# Side-chain replacements in an antibody Fv against a Bacillaceae thioredoxin family protein

The binder, an antibody Fv, covered a largely nonpolar surface of a thioredoxin family protein from Bacillaceae, spanning the ends of the target chain, adjoining strands and nearby loops. All structures and changes in binding were computed, not measured.

Target sequence: MIIKVLGDDMRQCHHLEENINAAVEQAGVAAVVERLNEEEDILKYEVKSTPAVVIDDQVVSSGKLLTVKELKDLF

Starting design: VH: QVQLVQSGAEVKKPGASVKVSCETSGYTFTRYFISWVRQAPGHGLEWMGWIYVFTGLTNYAQKLQGRVTMTTDTSTSTAYMELRSLRSDDTAVYYCARTSNSYLAMIYWGQGTLVTVSS VL: DIQMTQSPSSVSASVGDRVTITCRASQGVRNYLAWFQHKPGKAPKLLIYAASNLQSGVPSRFSGSGSGTDFTLTISSLQPEDFATYYCQQSYFPRFTFGQGTRLEIK

In silico complex, binder last:
């Protein structure tokens, strides 16, 4: 899966990326994580709020700092 | 138009190495996985590994760990697969394939490269 | 690595028959399951991705179903050009795996 973190808030997005990396490692899934912080890239997904998580081109969360457990359930 | 063009057939002796190239065009090279898949005569498809071009992150089939290296050259949009310490059972047709961004499905394939390993 | 086990290993069928091929994963792969058709001298062709999504340009007689560990490829009315070997493949775990293949012979 290709996981994208959408947002321009460095602290929120960094924390979310740490949780995603931990969830990927614990679940043992095929994944890479990309950060998208450019307005053009964020608008492409039409999210209501940031930070947002996109898995395989589908928005799975917006406006939430997901936990490791919540992320594993989305995998 | 997405296209993957592989290097030509090779004949090798046991113990040698082979490096197969996969030149890509028609898409943004850095944002996709490239998988390598082989088929030995009389056998099924065997996944060898993938590389995520943007980061250089790789994953290899367990049985090939230590013998295979997958690399890219972004200046030429080319992926490479090197297999070392060749054995006769490495005789196969080798394919490169580009994945989709959804479910990592292998949609676009190279034409295949025959590698023959014989004494 | 997880194992992908296909059944049957081979099948003979007539044009117009309904053919079903199954694939079992040793661990759950959600819907990260693809089906490929492979003919001698050609690259493999993607038929189904995400367990049930028909790839563009693939005839509608092909369908896929299942999730988790048990998956099915169905050809609703077999055509002469469907003579091939069929593979399932998982992309959920980092080291992808193919099934051993199912050879389909047309009577």
């Amino acid at each position: 899966m290709i996981i994208k973190v959408l947002g321009d808030d460095m602290r929120q997005c960094h924390h979310l990326e740490e949780n995603i990396n931990a969830a990927v490692e614990q679940a043992g899934v095929a994944a890479v994580v990309e950060r998208l912080n450019e307005e053009e890239d964020i608008l492409k997904y039409e999210v209501k709020s940031t930070p947002a998580v996109v898995i395989d081109d589908q928005v799975v969360s917006s406006g939430k700092l997901l936990t490791v457990k919540e992320l594993k359930d989305l995998f | 138009q997405v296209q993957l063009v592989q290097s030509g057939a090779e004949v090798k002796k046991p113990g040698a190495s082979v490096k197969v190239s996969c030149e890509t065009s028609g898409y943004t090279f850095t944002r996709y996985f490239i998988s390598w898949v082989r088929q030995a005569p009389g056998h099924g498809l065997e996944w060898m590994g993938w590389i995520y071009v943007f980061t250089g992150l790789t994953n290899y089939a367990q049985k090939l760990q230590g013998r295979v290296t997958m690399t890219t050259d972004t200046s030429t949009s080319t992926a490479y697969m090197e297999l070392r310490s060749l054995r006769s059972d490495d005789t196969a047709v080798y394919y490169c394939a580009r994945t989709s961004n959804s479910y990592l499905a292998m949609i676009y394939w190279g034409q295949g490269t025959l590698v023959t390993v014989s004494s | 690595d997880i194992q992908m086990t296909q059944s049957p290993s081979s099948v003979s069928a007539s044009v117009g028959d309904r053919v079903t091929i199954t694939c079992r994963a040793s661990q759950g792969v959600r819907n990260y399951l693809a089906w490929f058709q492979h003919k001698p001298g050609k690259a493999p062709k993607l038929l189904i991705y995400a367990a049930s999504n028909l790839q563009s340009g693939v005839p509608s007689r092909f369908s896929g179903s299942g999730s988790g560990t048990d998956f099915t490829l169905t050809i609703s009315s077999l055509q002469p050009e469907d003579f091939a070997t069929y593979y399932c493949q998982q992309s959920y775990f980092p080291r992808f795996t193919f099934g051993q293949g199912t050879r389909l012979e047309i009577k």

Numbering is sequential along each chain, and binder residues are marked heavy or light. Initially, the heavy chain lay against target Met1, Ile2, Val32 and Glu34. The light chain met target Met1, the Gly28–Ala30 loop, Asp56 and the C-terminal Phe75. Each design was built on, and compared with, the running best.

## 1. Light Tyr32→Leu

The light Tyr32→Leu variant showed reduced predicted binding. In CDR-L1, the tyrosine had rested against target Met1 and hydrogen-bonded to target Asp56. Leucine kept nonpolar bulk but lacked a hydroxyl, which may explain why the variant could not be placed reliably. The starting design was retained.

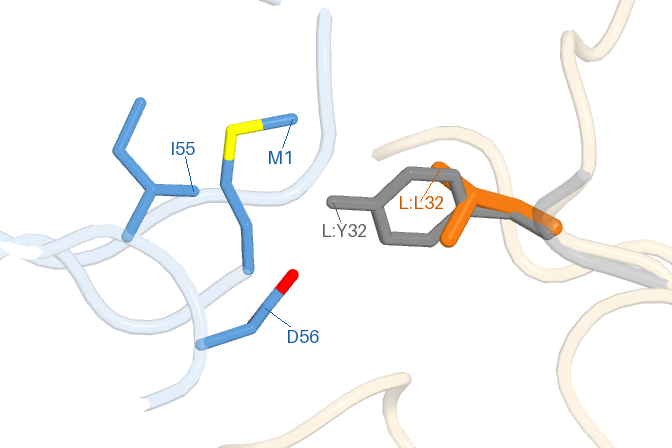
Light Tyr32→Leu, overlaid on the earlier pose near target Met1, Ile55 and Asp56, with the old side chain gray, the new one orange and target residues blue. The close-ups each come from a single predicted structure, whose polar contacts are dashed; a bond that most other predictions lack is treated as absent in the text.

## 2. Heavy Tyr52→Phe + heavy Tyr103→Phe + light Ser91→Leu

Heavy Tyr52→Phe + heavy Tyr103→Phe + light Ser91→Leu likely disfavored complex formation. Heavy Tyr52 had contacted target Val32 and hydrogen-bonded to target Glu34, whereas heavy Tyr103 and light Ser91 only grazed the target. No dependable pose emerged, and the effects could not be separated.

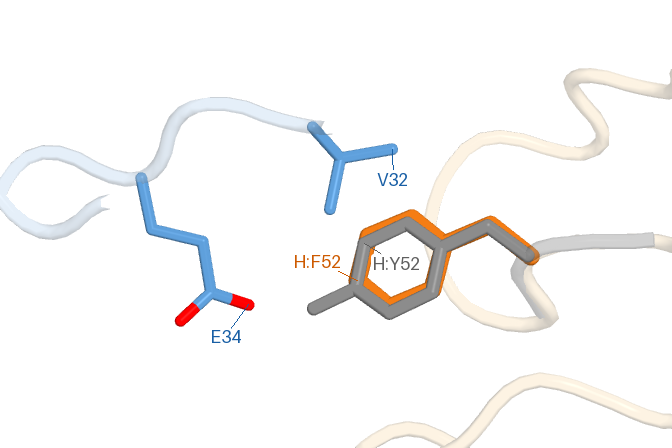
Heavy Tyr52→Phe, overlaid on the earlier pose near target Val32 and Glu34.

## 3. Heavy Leu57→Gly + light Tyr92→Trp + light Phe96→Ser

What heavy Leu57→Gly + light Tyr92→Trp + light Phe96→Ser did to predicted binding was reduce it. Light Tyr92, in CDR-L3, had nestled against target Met1, Val29 and Phe75, while the other positions were marginal. Tryptophan may have been too large there, but the pose was uncertain and no replacement was isolated.

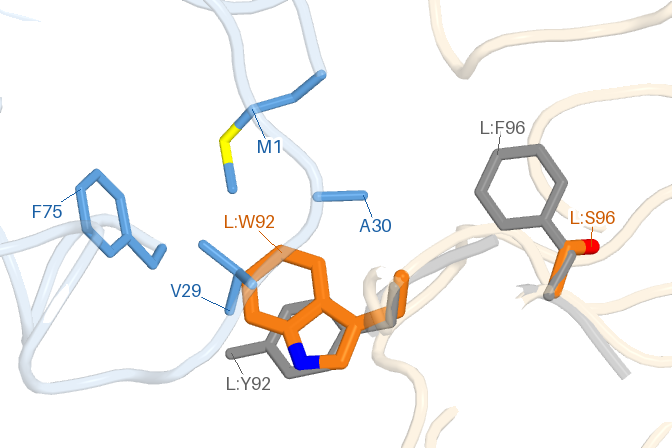
Light Tyr92→Trp and light Phe96→Ser with target Met1, Val29, Ala30 and Phe75.

## 4. Light Pro94→Gln

With light Pro94→Gln, predicted engagement of the target intensified greatly. The CDR-L3 proline had lain against target Gly28, Val29 and Ala30. Glutamine still touched Gly28 and Val29 and added a backbone-to-backbone hydrogen bond with Gly28, plausibly through the amide hydrogen that proline lacks. Heavy Trp50, heavy Leu104 and light Phe96 closed around target Ala30. This design became the running best.

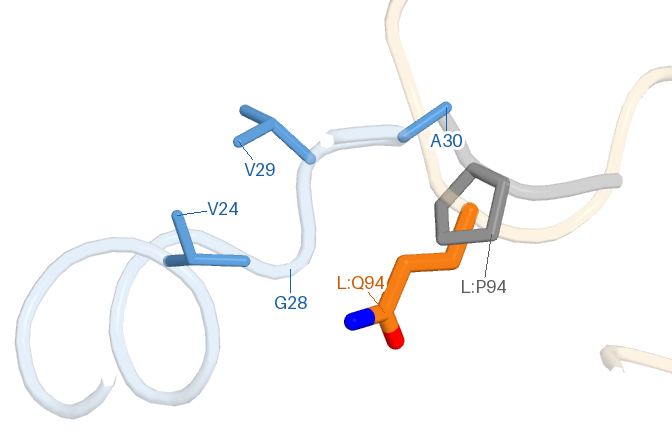
Light Pro94→Gln with target Val24, Gly28, Val29 and Ala30.

## 5. Heavy Tyr52→Phe + heavy Tyr103→Ile + light Arg30→Lys

The heavy Tyr52→Phe + heavy Tyr103→Ile + light Arg30→Lys variant showed sharply reduced predicted binding. Heavy Phe52 stayed against target Val32 but could not hydrogen-bond to target Glu34, and heavy Ile103 made no lasting contact. Light Lys30 preserved the hydrogen bond to the target Phe75 backbone. Heavy Phe33 and Trp50 drew away from target Ile2 and Ala30, respectively, suggesting a broader loosening.

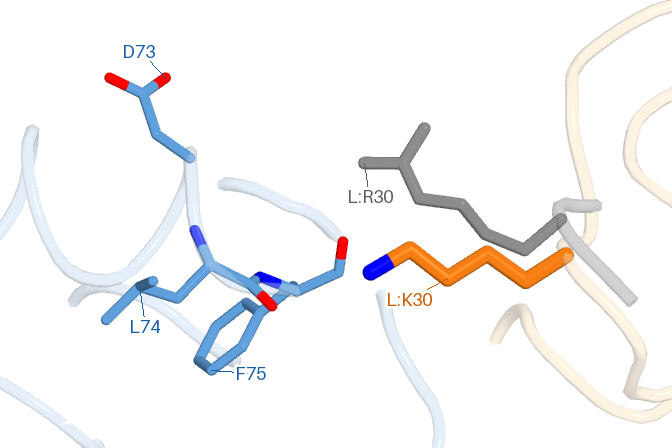
Light Arg30→Lys with target Asp73, Leu74 and Phe75.

## 6. Heavy Trp50→Met

Heavy Trp50→Met likely left complex formation essentially unaffected. The CDR-H2 tryptophan had pressed against target Ala30, which methionine only brushed, so this contact apparently contributed little. The running best kept tryptophan.

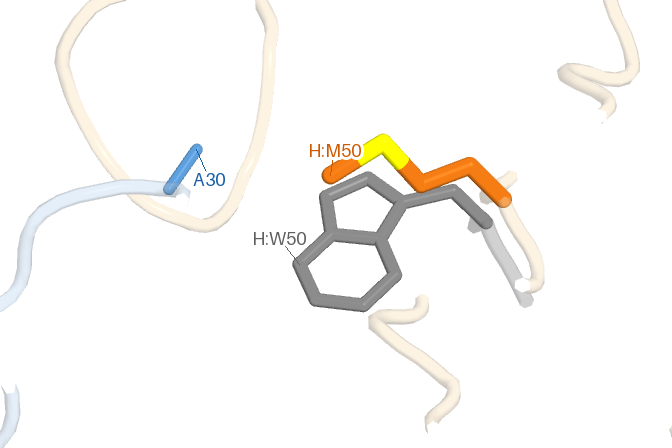
Heavy Trp50→Met with target Ala30.

## 7. Heavy Arg31→Ser + light Tyr32→Leu + light Tyr92→Lys

Heavy Arg31→Ser + light Tyr32→Leu + light Tyr92→Lys lowered predicted binding substantially, leaving no credible pose. Serine could not reproduce the salt bridge from heavy Arg31 to target Glu34. Both aromatic rings against target Met1 were also removed, along with the hydroxyl that had bonded to target Asp56. Any of these losses could have contributed.

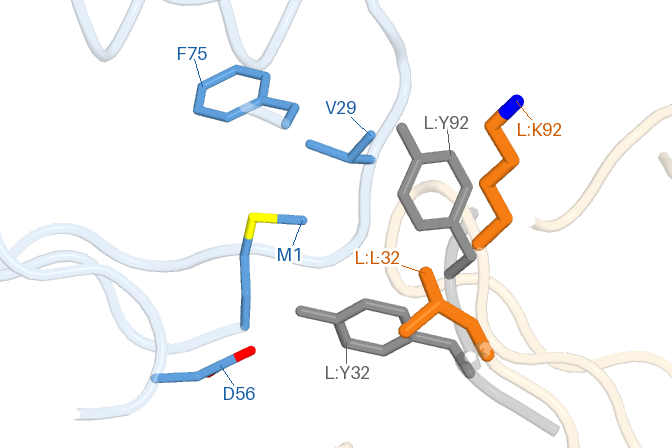
Light Tyr92→Lys and light Tyr32→Leu, overlaid on the earlier pose near target Met1, Val29, Asp56 and Phe75.

## 8. Heavy Asn101→Arg

With heavy Asn101→Arg, modelled engagement of the target intensified. This CDR-H3 position kept its contact with target Ile2, and the longer, positive side chain formed a salt bridge with target Glu34. That pairing apparently outweighed the nearby like charge of target Lys4 and the loss of heavy Phe33's contact with Ile2. The replacement was carried forward.

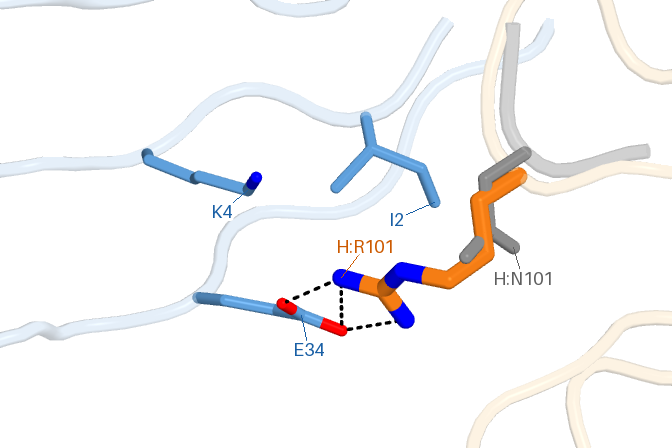
Heavy Asn101→Arg with target Ile2, Lys4 and Glu34.

## 9. Heavy Arg31→Ser + light Tyr32→Asn + light Phe96→Ile

The heavy Arg31→Ser + light Tyr32→Asn + light Phe96→Ile variant showed much weaker predicted binding and no trustworthy pose. Heavy Arg31 had by then only skimmed target Glu34, but light Phe96 had covered target Ala30. Asparagine, although polar, may have been too short to replace light Tyr32 at target Met1 and Asp56.

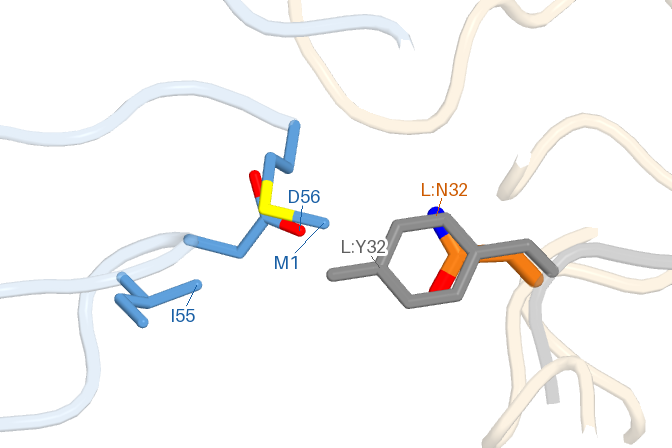
Light Tyr32→Asn with target Met1, Ile55 and Asp56.

## 10. Heavy Leu57→Phe + heavy Leu104→Ile + light Tyr32→Gly

Heavy Leu57→Phe + heavy Leu104→Ile + light Tyr32→Gly likely disfavored complex formation strongly. Heavy Ile104 reached target Met1 and Ile2 as well as Ala30, but neither heavy Phe57 nor light Gly32 held a contact. Heavy Arg101 also slipped off target Ile2, and light Tyr92 off target Phe75. Losing light Tyr32's ring and hydroxyl was a plausible cause, though not an isolated one.

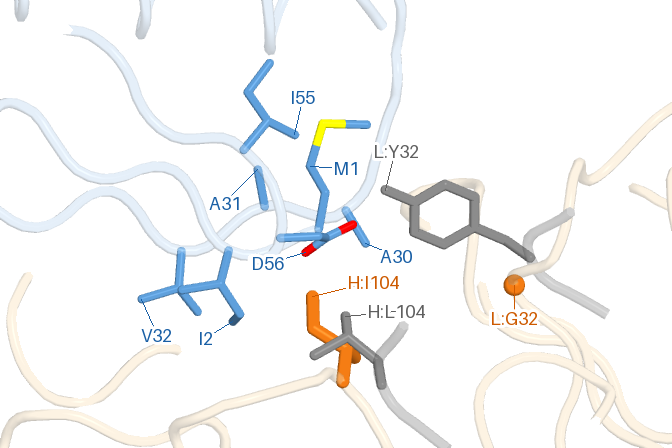
Heavy Leu104→Ile and light Tyr32→Gly with target Met1, Ile2, Ala30 and Asp56.

## 11. Heavy Ser102→Tyr

What heavy Ser102→Tyr did to computed binding was reduce it. The CDR-H3 serine had touched target Asp56, and tyrosine extended further to hydrogen-bond with target Asp57. However, heavy Arg101 lost its packing against target Ile2, and heavy Trp50 against target Ala30. In this setting, the new bond may have come at the expense of neighboring fit.

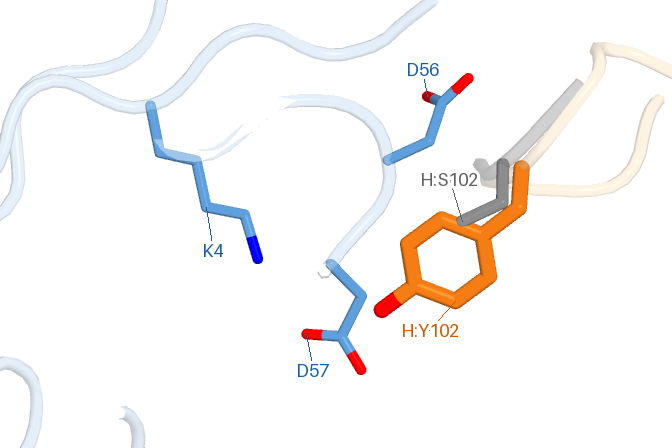
Heavy Ser102→Tyr with target Lys4, Asp56 and Asp57.

## 12. Light Tyr92→His

With light Tyr92→His, predicted engagement of the target waned. Histidine retained contact with target Val29 and the backbone hydrogen bond to target Ala30, but lost target Met1 and Phe75, including a hydrogen bond to the Phe75 backbone. The smaller, more polar ring probably filled this nonpolar site less well, despite new contacts from light Arg30 to target Asp73 and Phe75.

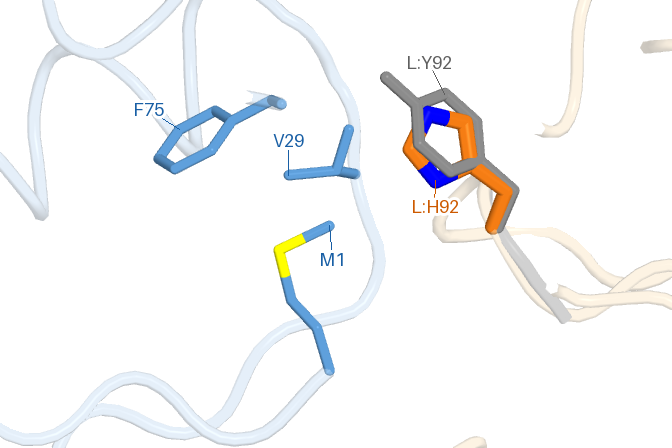
Light Tyr92→His with target Met1, Val29 and Phe75.

## 13. Heavy Arg31→Lys + heavy Tyr52→Val + heavy Leu104→Tyr

The heavy Arg31→Lys + heavy Tyr52→Val + heavy Leu104→Tyr variant showed greatly reduced predicted binding and could not be positioned with confidence. Lysine conserved the charge near target Glu34. Valine removed the ring that had met target Val32 and Glu34, while tyrosine added bulk where heavy Leu104 had met target Ala30. Their shares remained unresolved.

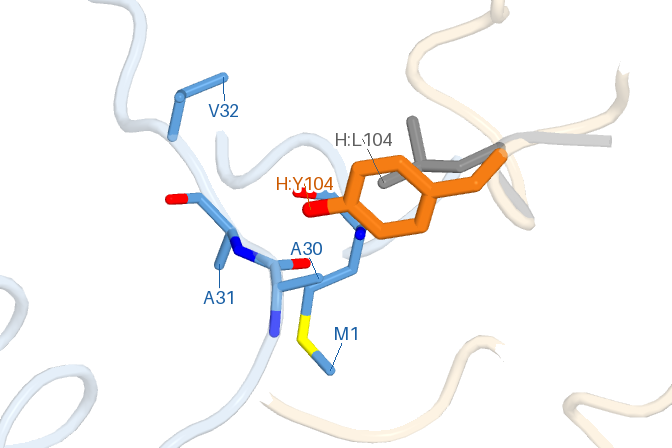
Heavy Leu104→Tyr, overlaid on the earlier pose near target Met1, Ala30, Ala31 and Val32.

## 14. Heavy Leu104→Phe

Heavy Leu104→Phe likely disfavored complex formation. Like leucine, phenylalanine sat against target Ala30, while heavy Trp50 lost that contact and heavy Arg101 no longer lay close to target Lys4. These shifts did not clearly explain the decline, although the rigid ring may have fitted less comfortably.

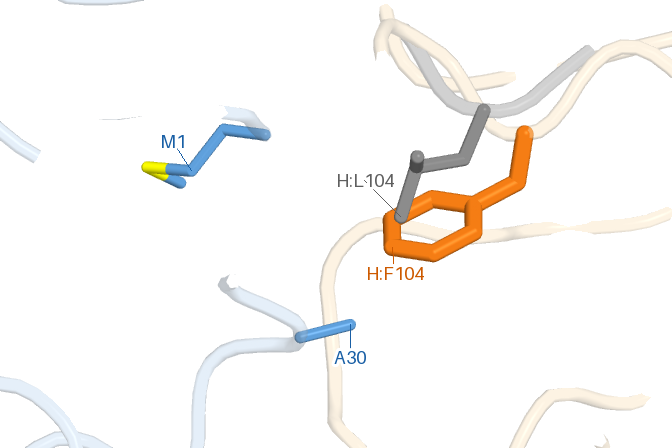
Heavy Leu104→Phe with target Met1 and Ala30.

## 15. Heavy Phe33→Ile + heavy Ser102→Tyr + light Gln94→Ala

Heavy Phe33→Ile + heavy Ser102→Tyr + light Gln94→Ala improved predicted binding, and all were carried forward. Heavy Ile33 maintained contact with target Val32. Light Ala94 gave up packing on the target loop but kept the backbone hydrogen bond to Gly28, suggesting that glutamine's side chain was dispensable. Heavy Tyr102, unfavorable alone, now had no persistent contact, and heavy Tyr52 lost its bond to target Glu34. The contacts did not account for the gain.

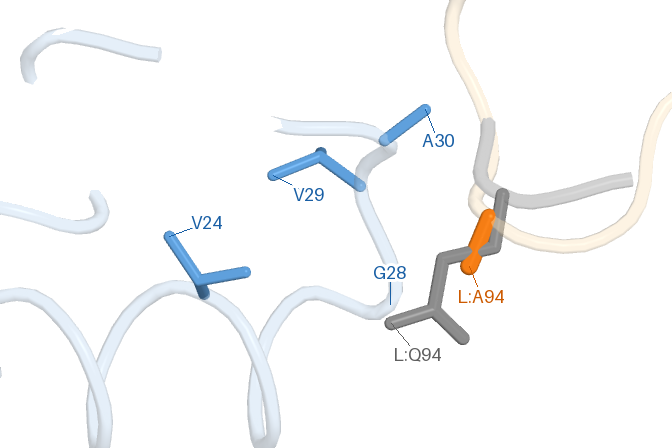
Light Gln94→Ala with target Val24, Gly28, Val29 and Ala30.

## 16. Light Phe93→Leu

With light Phe93→Leu, computed engagement of the target waned. The CDR-L3 phenylalanine had made only glancing contact with target Ala27 through Ala30. Leucine settled against target Val29, and light Arg30 against target Phe75, so the contacts offered no explanation. Phenylalanine was retained.

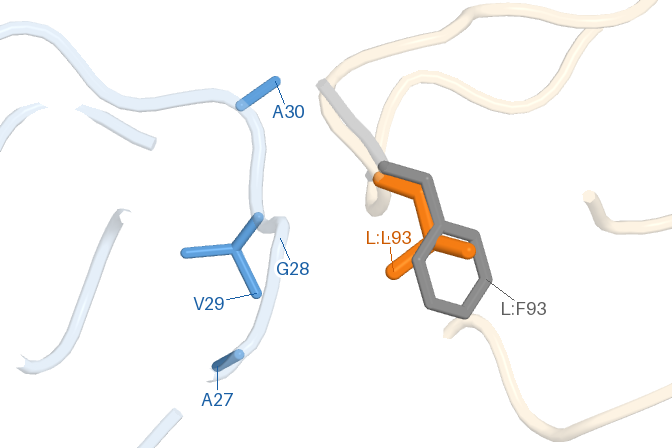
Light Phe93→Leu with target Ala27, Gly28, Val29 and Ala30.

## Final design

Design 15 was the overall best, with a confidently modelled interface and far better predicted binding than the start. Its net replacements were heavy Phe33→Ile + heavy Asn101→Arg + heavy Ser102→Tyr + light Pro94→Ala.

Final sequence: VH: QVQLVQSGAEVKKPGASVKVSCETSGYTFTRYIISWVRQAPGHGLEWMGWIYVFTGLTNYAQKLQGRVTMTTDTSTSTAYMELRSLRSDDTAVYYCARTSRYYLAMIYWGQGTLVTVSS VL: DIQMTQSPSSVSASVGDRVTITCRASQGVRNYLAWFQHKPGKAPKLLIYAASNLQSGVPSRFSGSGSGTDFTLTISSLQPEDFATYYCQQSYFARFTFGQGTRLEIK

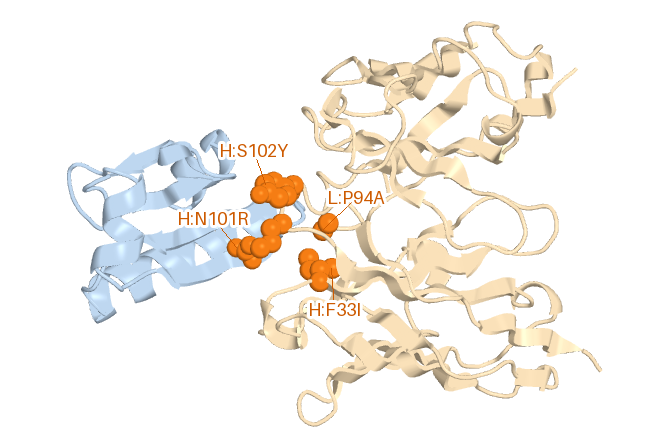
The final complex, with the target pale blue, the binder pale orange and side chains differing from the start as orange spheres.

## What this target wants from a binder

The predictions favored a non-proline residue at light 94, able to form a backbone hydrogen bond with target Gly28, as both glutamine and alanine did. They also favored arginine at heavy 101, which lay along target Ile2 and, like heavy Arg31 in the final design, paired with target Glu34.

Tyrosine was preferred at light 32, bridging target Met1 and Asp56, and at light 92, covering target Met1, Val29 and Phe75. Nonpolar contacts completed the interface: heavy Leu104 and light Phe96 at target Ala30, and heavy Ile33 and Tyr52 at target Val32. Heavy 50 tolerated methionine.

The predictions argued against replacing either of those light-chain tyrosines, placing an aromatic ring at heavy 104, or exchanging light Phe93 for leucine. Every design that replaced heavy Arg31 or Tyr52 also fared worse, though always alongside other replacements. Added contacts alone did not ensure better predicted binding.